Side-chain recognition between a nanobody and a Nocardia nitroreductase

The target is a nitroreductase from Nocardia, with the sequence: MERIFAGLNASLYRVSGGKLGGRLGKAPILLLTTVGRKSGQRRTSPLLYRQEGDRYLIAGSHRGTPTHPDWVLNLRANPDAEVQINSKTIPVTATELSPAERDAAWPGLDAMYPSFADYRSKTDRTIPIFALVPRSDGSAGPR

The starting nanobody, numbered sequentially along its chain, is: EVQLVESGGGLVQAGGSLRLSCVASGIGASLDFMAWYRQPPGNERDWVATILYGVPYYADSVKGRFTVSRDNAKNTLYLQMNSLEPEDTATYYCWDGDDDIWGQGTLVTVSS

Folding the sequences together gives this model.
């Protein structure tokens, strides 16, 4: 099934003049592409992000379900990925935040999207936060 | 498993308004990534509107006339349709982008 691209059909991209439709600059959404840890297939997910200096923070909330979203597991297996922000594709390396860093990051994420707090209350799973750092060597994300 | 149920369809005269509802239920139900599609009689399913983390996007054919919105407390996605035209006649479907789940649809008929 075309889970992500079906929700971001070509008409939406064309009408909005870009990847999530011209409004990505007003909405802090990136497209994260990871390599499937078993299949090797590329998987792309639209995610809210918070920019923190030179890095982008994303949360593996998975709507508060008891399991991690696949991209969390993929990044733990292979931290090399790429993000698309507006019209630019940027290779990144993912680092999972420590418990202290994660706890410090939640207030900013919650202010941006209050549902994150609701999702944490729905599950005993610790929802991870990843920092995506642009790669300085210019390497492309996973294939 | 997420389930989606649309309602609010019906017969309306051109120029009129309708409000469609889509109630999301089940484990993992959320309104983070939801869309409305429509299938005119004898035609393929066309994209209408998307809401993604609270930000709405619209097809050109409905922009300015339709408004997508959500009520997270009720797990309900809405489509407010104003200035309806006969070309808006279709079965309207709710879609969950996180799990690729479709509702059963609700029929909207716009008479001239």
């Amino acid at each position: 099934m075309e889970r992500i691209f079906a929700g971001l059909n070509a008409s939406l991209y064309r009408v909005s003049g870009g990847k999530l439709g011209g409004r990505l600059g007003k909405a802090p959404i990136l497209l994260l592409t990871t390599v499937g840890r078993k299949s090797g297939q590329r998987r792309t997910s639209p995610l809210l992000y918070r920019q923190e200096g030179d890095r982008y923070l994303i949360a593996g909330s998975h709507r508060g379900t008891p399991t991690h979203p696949d991209w969390v597991l993929n990044l733990r297996a292979n931290p090399d990925a790429e993000v698309q922000i507006n019209s630019k594709t940027i290779p990144v390396t993912a680092t999972e935040l420590s418990p202290a860093e994660r706890d410090a990051a939640w207030p900013g994420l919650d202010a941006m999207y209050p549902s994150f707090a609701d999702y944490r209350s729905k599950t005993d799973r610790t929802i991870p936060i990843f920092a995506l750092v642009p790669r300085s060597d210019g390497s492309a994300g996973p294939r | 498993e997420v389930q989606l149920v649309e309602s609010g369809g019906g017969l309306v005269q051109a120029g009129g308004s309708l409000r469609l509802s889509c109630v999301a239920s089940g484990i993992g139900a959320s309104l983070d990534f939801m869309a409305w599609y429509r299938q005119p009689p004898g035609n393929e399913r066309d994209w209408v509107a998307t809401i993604l983390y609270g930000v709405p996007y619209y097809a050109d054919s409905v922009k300015g006339r339709f408004t997508v919105s959500r009520d997270n407390a009720k797990n309900t996605l809405y489509l407010q349709m104003n200035s309806l035209e006969p070309e808006d006649t279709a079965t309207y479907y709710c879609w969950d982008g996180d799990d690729d789940i479709w509702g059963q649809g609700t029929l909207v008929t716009v008479s001239s």

All structures and effects on binding described here are computed estimates, untested by experiment.

The first variant carries p.Ser30Gly in the binder's CDR1, where the serine rests against target Arg63. Judged against the starting design, the edit confers improved predicted binding. Gly30 only grazes target Arg63 and Tyr119, but the binder resettles: its Ile27 reaches target Pro66, its Thr50 hydrogen-bonds to target Ser11, and its Trp47 moves from target Leu12 to Arg14. Glycine's small size and flexibility may permit a better seating. This variant becomes the working design.

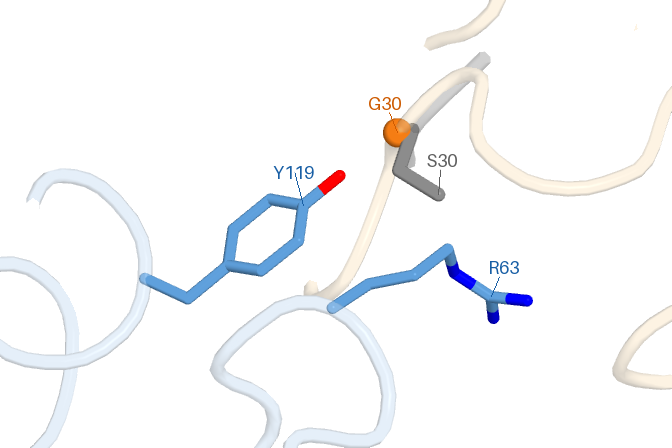
The p.Ser30Gly site beside target Arg63 and Tyr119, with the old side chain in gray, the new in orange and target residues in blue. In every panel, a dashed line is a polar contact in that particular model; some don't hold up in repeat predictions, and the text doesn't count them.

In CDR3, p.Asp96Thr replaces an aspartate that forms a salt bridge with target Arg63. The modeled association is strongly disfavored relative to the working design, and no reliable pose emerges. Threonine is shorter and uncharged, so the loss of charge pairing is a likely cause.

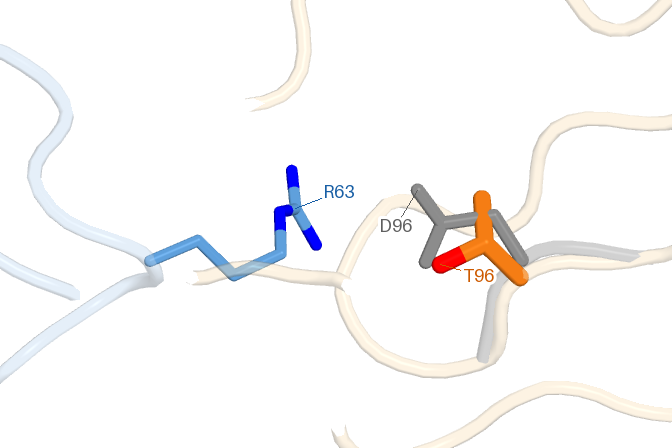
The p.Asp96Thr edit near target Arg63, superimposed on the working design's pose.

The edit p.Tyr53Phe removes the hydroxyl from a CDR2 ring lying against target Ile29, Leu47, Leu48 and Tyr113. The predicted interaction is essentially unaffected, and the working design stands. Phenylalanine meets the same residues, although the pose shifts and the binder's Thr50 and Tyr57 lose contacts. In this largely hydrophobic patch, the ring appears to matter more than the hydroxyl.

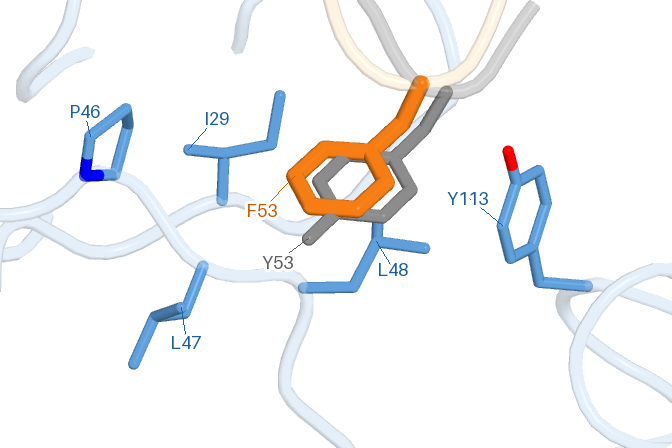
The p.Tyr53Phe edit among target Ile29, Pro46, Leu47, Leu48 and Tyr113.

Also in CDR2, p.Tyr58Thr shortens a residue that merely brushes target Val15. The prediction is no appreciable change in binding, and the edit is set aside. Thr58 has no persistent partner, and contacts made by binder Ile27, Thr50 and Tyr57 lapse without evident cost. Position 58 seems peripheral.

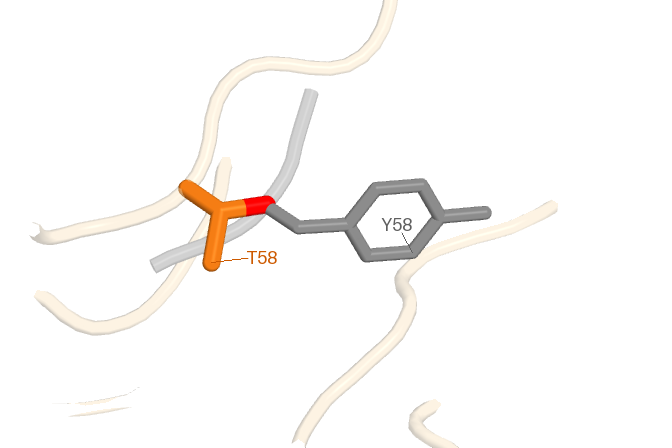
The p.Tyr58Thr edit, with no target residue near enough to be drawn.

The edit p.Asp32Glu lengthens a CDR1 side chain that lies against target Tyr113 and Tyr119 and hydrogen-bonds to both. In the model, it weakens the interface. Glutamate keeps those bonds and also touches target Arg63, while binder Tyr37 finds the backbone of target Gly7. However, binder Ile27 leaves target Pro66, and binder Arg70 no longer lies against target Tyr113. The extra methylene probably preserves the hydrogen bonds at the expense of the surrounding fit.

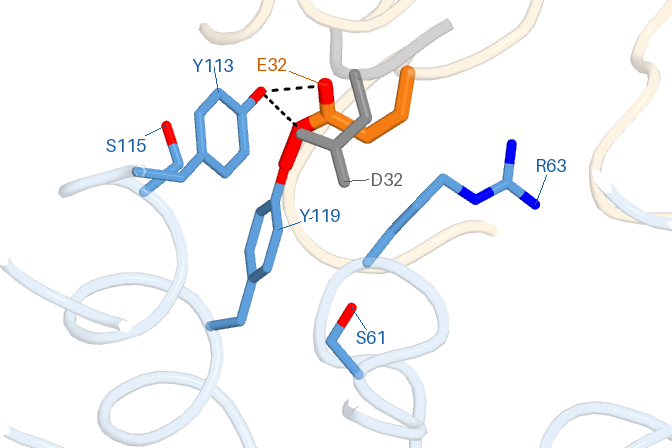
The p.Asp32Glu edit with target Ser61, Arg63, Tyr113, Ser115 and Tyr119.

With p.Gly30Phe, a large ring replaces the binder glycine that skims target Arg63 and Tyr119. Compared with the working design, this confers diminished predicted binding. Phe30 does find partners in target Asp118, Tyr119 and Lys122, but charged neighbors offer an imperfect setting for a nonpolar ring. Since glycine also outperforms serine, the loop may need room or backbone freedom here more than added contact.

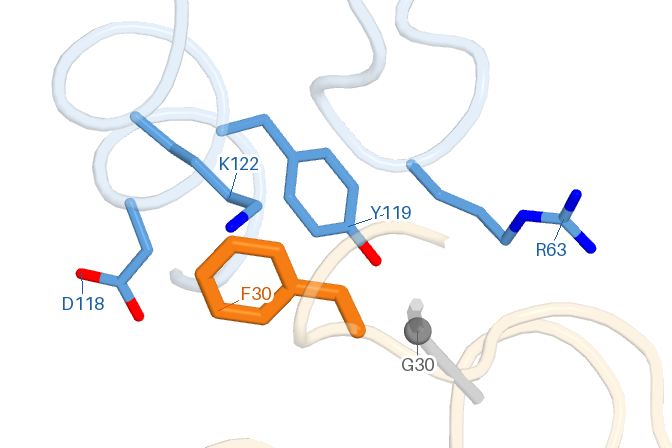
The p.Gly30Phe edit beside target Arg63, Asp118, Tyr119 and Lys122.

The edit p.Asp32Ser puts a small, neutral residue in place of the binder aspartate bonded to target Tyr113 and Tyr119. Association is computed to be far less favorable than for the working design. Serine makes only glancing contact with the tyrosines and target Arg63, the pose moves, and binder Trp47 and Thr50 lose their partners. Taken with the glutamate variant, this suggests that the site needs a carboxylate at aspartate's reach.

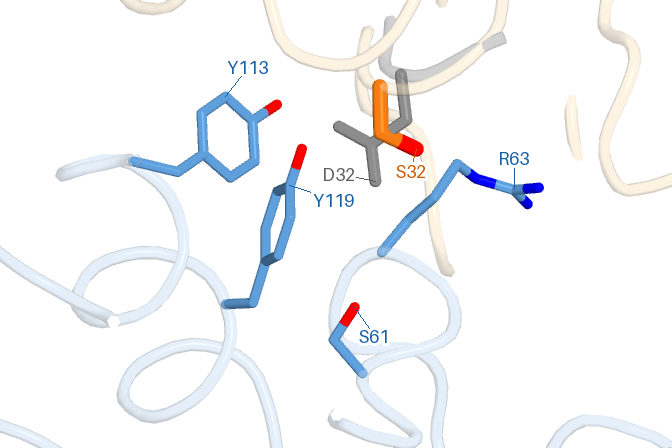
The p.Asp32Ser edit with target Ser61, Arg63, Tyr113 and Tyr119.

Next door in CDR1, p.Phe33Trp enlarges a ring that contacts target Asn9 and Pro46. The modeled interaction is about the same, so phenylalanine stays. Tryptophan keeps Pro46 and trades Asn9 for target Ala6, while binder Tyr57 and Arg70 give up contacts. Either aromatic face seems able to cover the proline.

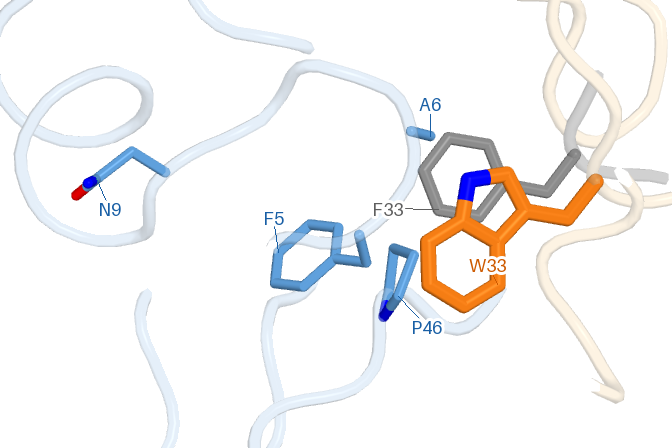
The p.Phe33Trp edit near target Phe5, Ala6, Asn9 and Pro46.

The edit p.Gly28Phe adds a ring to CDR1 at a residue with a backbone hydrogen bond to target Arg63. The predicted result is a gain in binding. Phe28 lies against Arg63 in place of that bond. An aromatic ring can cover arginine's aliphatic stem or attract its cationic head, and either could explain the benefit. The working design now carries Phe28 and Gly30.

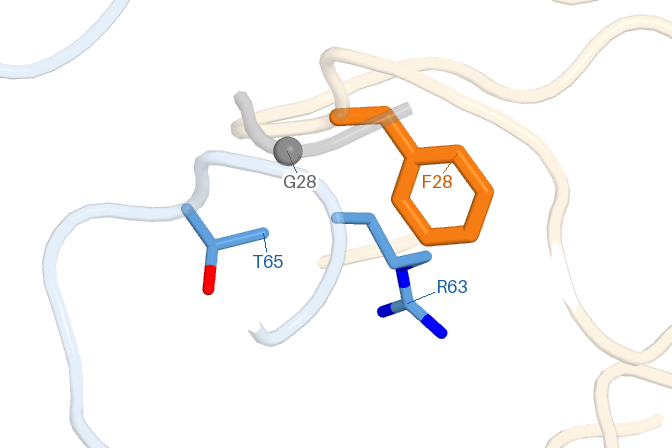
The p.Gly28Phe edit beside target Arg63 and Thr65.

With p.Phe33Arg, a charged chain replaces the binder ring resting on target Pro46. The modeled interface is greatly weakened. Arg33 still touches Pro46 and even hydrogen-bonds to its backbone, but the pose shifts, separating binder Tyr57 from target Leu24 and binder Asn72 from target Ser115. Given that tryptophan is tolerated, the new bond probably cannot repay the loss of an aromatic face and the cost of sheltering a charge.

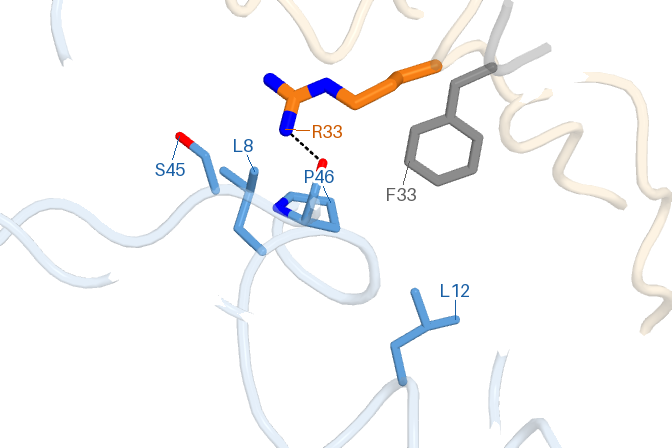
The p.Phe33Arg edit among target Leu8, Leu12, Ser45 and Pro46.

The edit p.Asp99Arg reverses the charge of a CDR3 residue that forms a salt bridge with target Arg63 and touches and hydrogen-bonds to target His62. Judged against the working design, it confers much poorer predicted binding. The variant has no dependable placement on the target, plausibly because attraction to Arg63 gives way to repulsion.

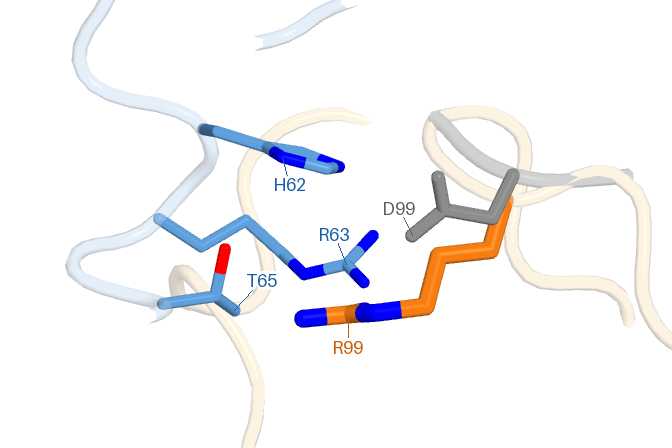
The p.Asp99Arg edit near target His62, Arg63 and Thr65, overlaid on the working design's pose.

The edit p.Gly30Ser restores the original CDR1 residue, at a point where the glycine now shares a backbone-to-backbone hydrogen bond with target Arg63. The predicted association is heavily disfavored. Serine leans on Arg63 without that bond, and the binder shifts. Its Asp96 loses the salt bridge to target Arg63, its Asp99 the bond to target His62, and its Asn72 the bond to target Ser115. Even a small side chain here apparently disturbs contacts well beyond its own loop.

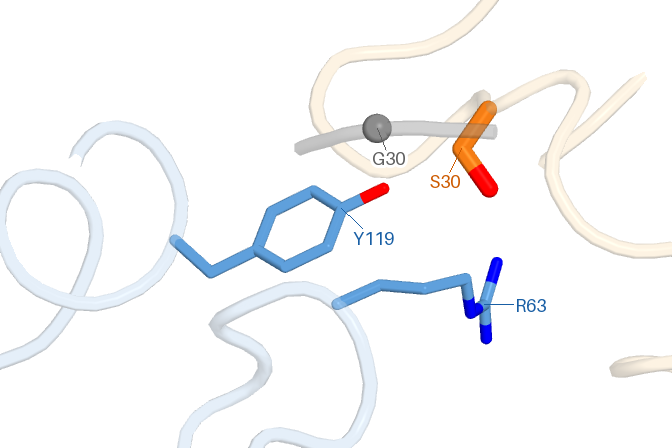
The p.Gly30Ser edit beside target Arg63 and Tyr119.

The next variant combines p.Ile27Thr in CDR1 with p.Tyr53Trp in CDR2. The isoleucine touches target Pro66, and the tyrosine sits against target Ile29, Leu47, Leu48 and Tyr113. With both edits, the interaction is predicted to be more favorable. Thr27 keeps Pro66, while Trp53 keeps the tyrosine's partners, extends to target Phe116 and hydrogen-bonds to the backbone of target Pro46. Binder Ala29 gains a backbone bond with target Arg63 and contact with target Tyr119, and binder Tyr57 meets target Arg23. The larger indole may fill the hydrophobic patch better, but neither edit is tested alone, so the credit cannot be divided. Both enter the working design.

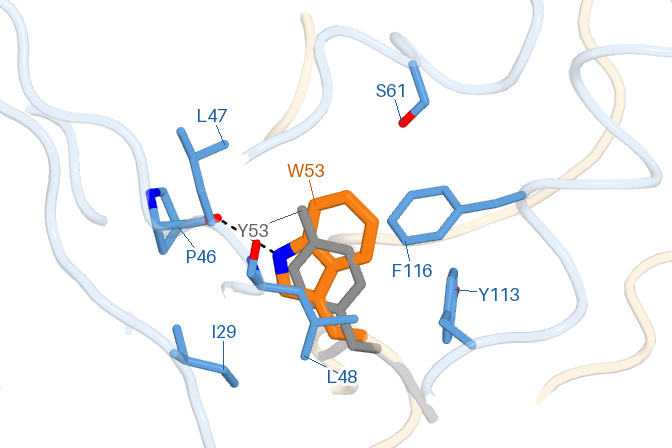
The p.Tyr53Trp edit among target Ile29, Pro46, Leu47, Leu48, Tyr113 and Phe116.

In CDR3, p.Asp99Gly removes the side chain that pairs with target His62 and Arg63. The prediction is a large loss of binding. Glycine scarcely reaches Arg63, and as the pose changes, binder Thr27 leaves target Pro66 and binder Tyr57 leaves target Arg23. Repulsion alone therefore seems insufficient to explain the earlier arginine result: the aspartate itself appears to be needed.

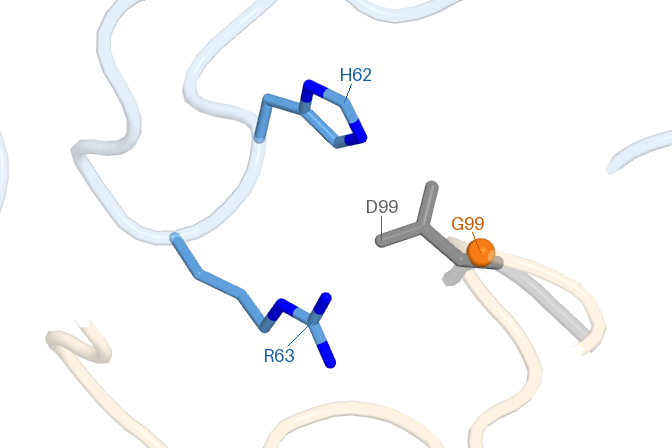
The p.Asp99Gly edit beside target His62 and Arg63.

Another variant pairs p.Thr27Asp in CDR1 with p.Leu52Ile in CDR2. The threonine contacts target Pro66, and the leucine lies against target Ile29 and Pro46. Together the edits sharply weaken the modeled interface, leaving no trustworthy pose. A charge beside the proline could be costly, as could branching closer to the backbone at position 52, but their effects cannot be separated.

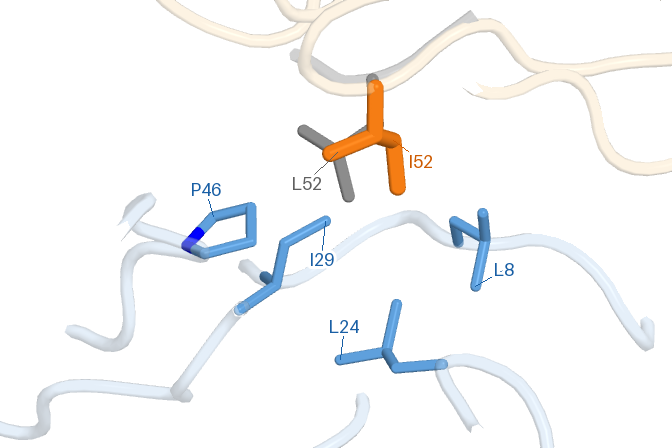
The p.Leu52Ile edit near target Leu8, Leu24, Ile29 and Pro46, placed on the working design's pose.

The edits p.Ala29Gln in CDR1 and p.Thr50Met in CDR2 both introduce longer side chains. The alanine bonds backbone to backbone with target Arg63 and nestles against target Tyr119 and Lys122, whereas the threonine has no lasting target contact. Against the working design, the pair confers greatly diminished predicted binding, and no settled pose is found. Glutamine may crowd a close-fitting loop, though methionine could also be responsible.

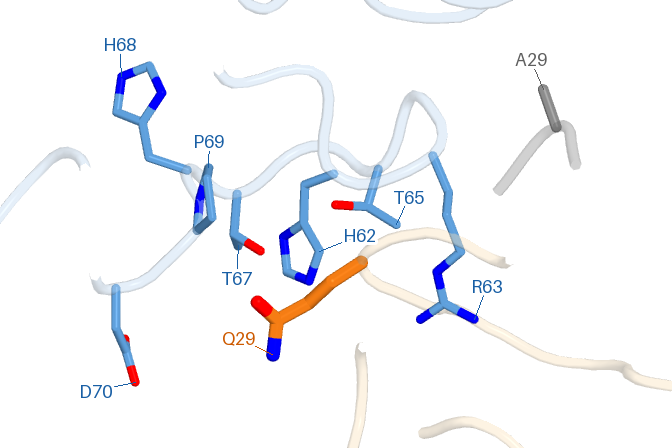
The p.Ala29Gln edit near target His62, Arg63, Thr65 and His68, shown on the working design's pose.

The best design overall carries p.Ile27Thr, p.Gly28Phe, p.Ser30Gly and p.Tyr53Trp. Its interface is modeled with confidence, and it is predicted to bind far better than the starting nanobody.

Its sequence is: EVQLVESGGGLVQAGGSLRLSCVASGTFAGLDFMAWYRQPPGNERDWVATILWGVPYYADSVKGRFTVSRDNAKNTLYLQMNSLEPEDTATYYCWDGDDDIWGQGTLVTVSS

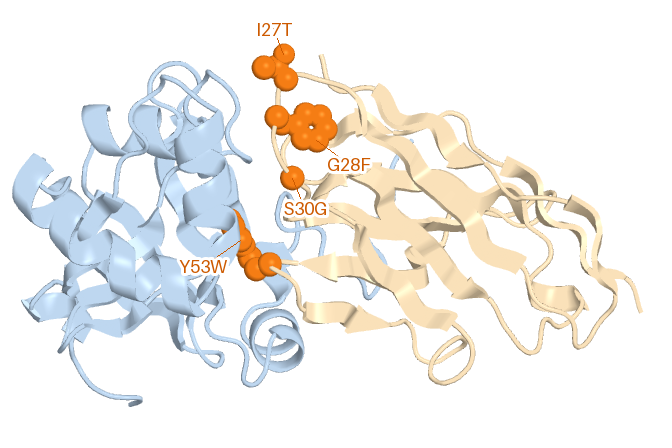
The final complex, with the target in pale blue, the binder in pale orange and side chains that differ from the start as orange spheres.

The predictions favor a binder that surrounds target Arg63. Binder Asp96, Asp98 and Asp99 supply negative charge, Phe28 provides an aromatic face, and Ala29 pairs with its backbone. Glycine is preferred at binder position 30, apparently because it lets this loop sit closely. Target Tyr113 and Tyr119 are best served by aspartate at binder position 32, with framework Arg70 and Asn72 bonding to target Tyr113 and Ser115, respectively.

The target's hydrophobic patch around Ile29, Pro46, Leu47, Leu48 and Phe116 favors nonpolar cover. On the binder, that means phenylalanine or tryptophan at 33, the retained leucine at 52 and an aromatic ring at 53, where tryptophan succeeds in company with Thr27. Binder Tyr57 extends the interface to target Arg23 and Leu24, while position 58 appears to matter little.

The predictions argue against removing the binder's charge at 96 or 99, lengthening or shortening Asp32, placing arginine at 33, or adding a side chain at 30. The combinations of Asp27 with Ile52 and Gln29 with Met50 are also disfavored. On this target, a new contact seems worthwhile only when it preserves the fit around Arg63, the tyrosines and the hydrophobic patch.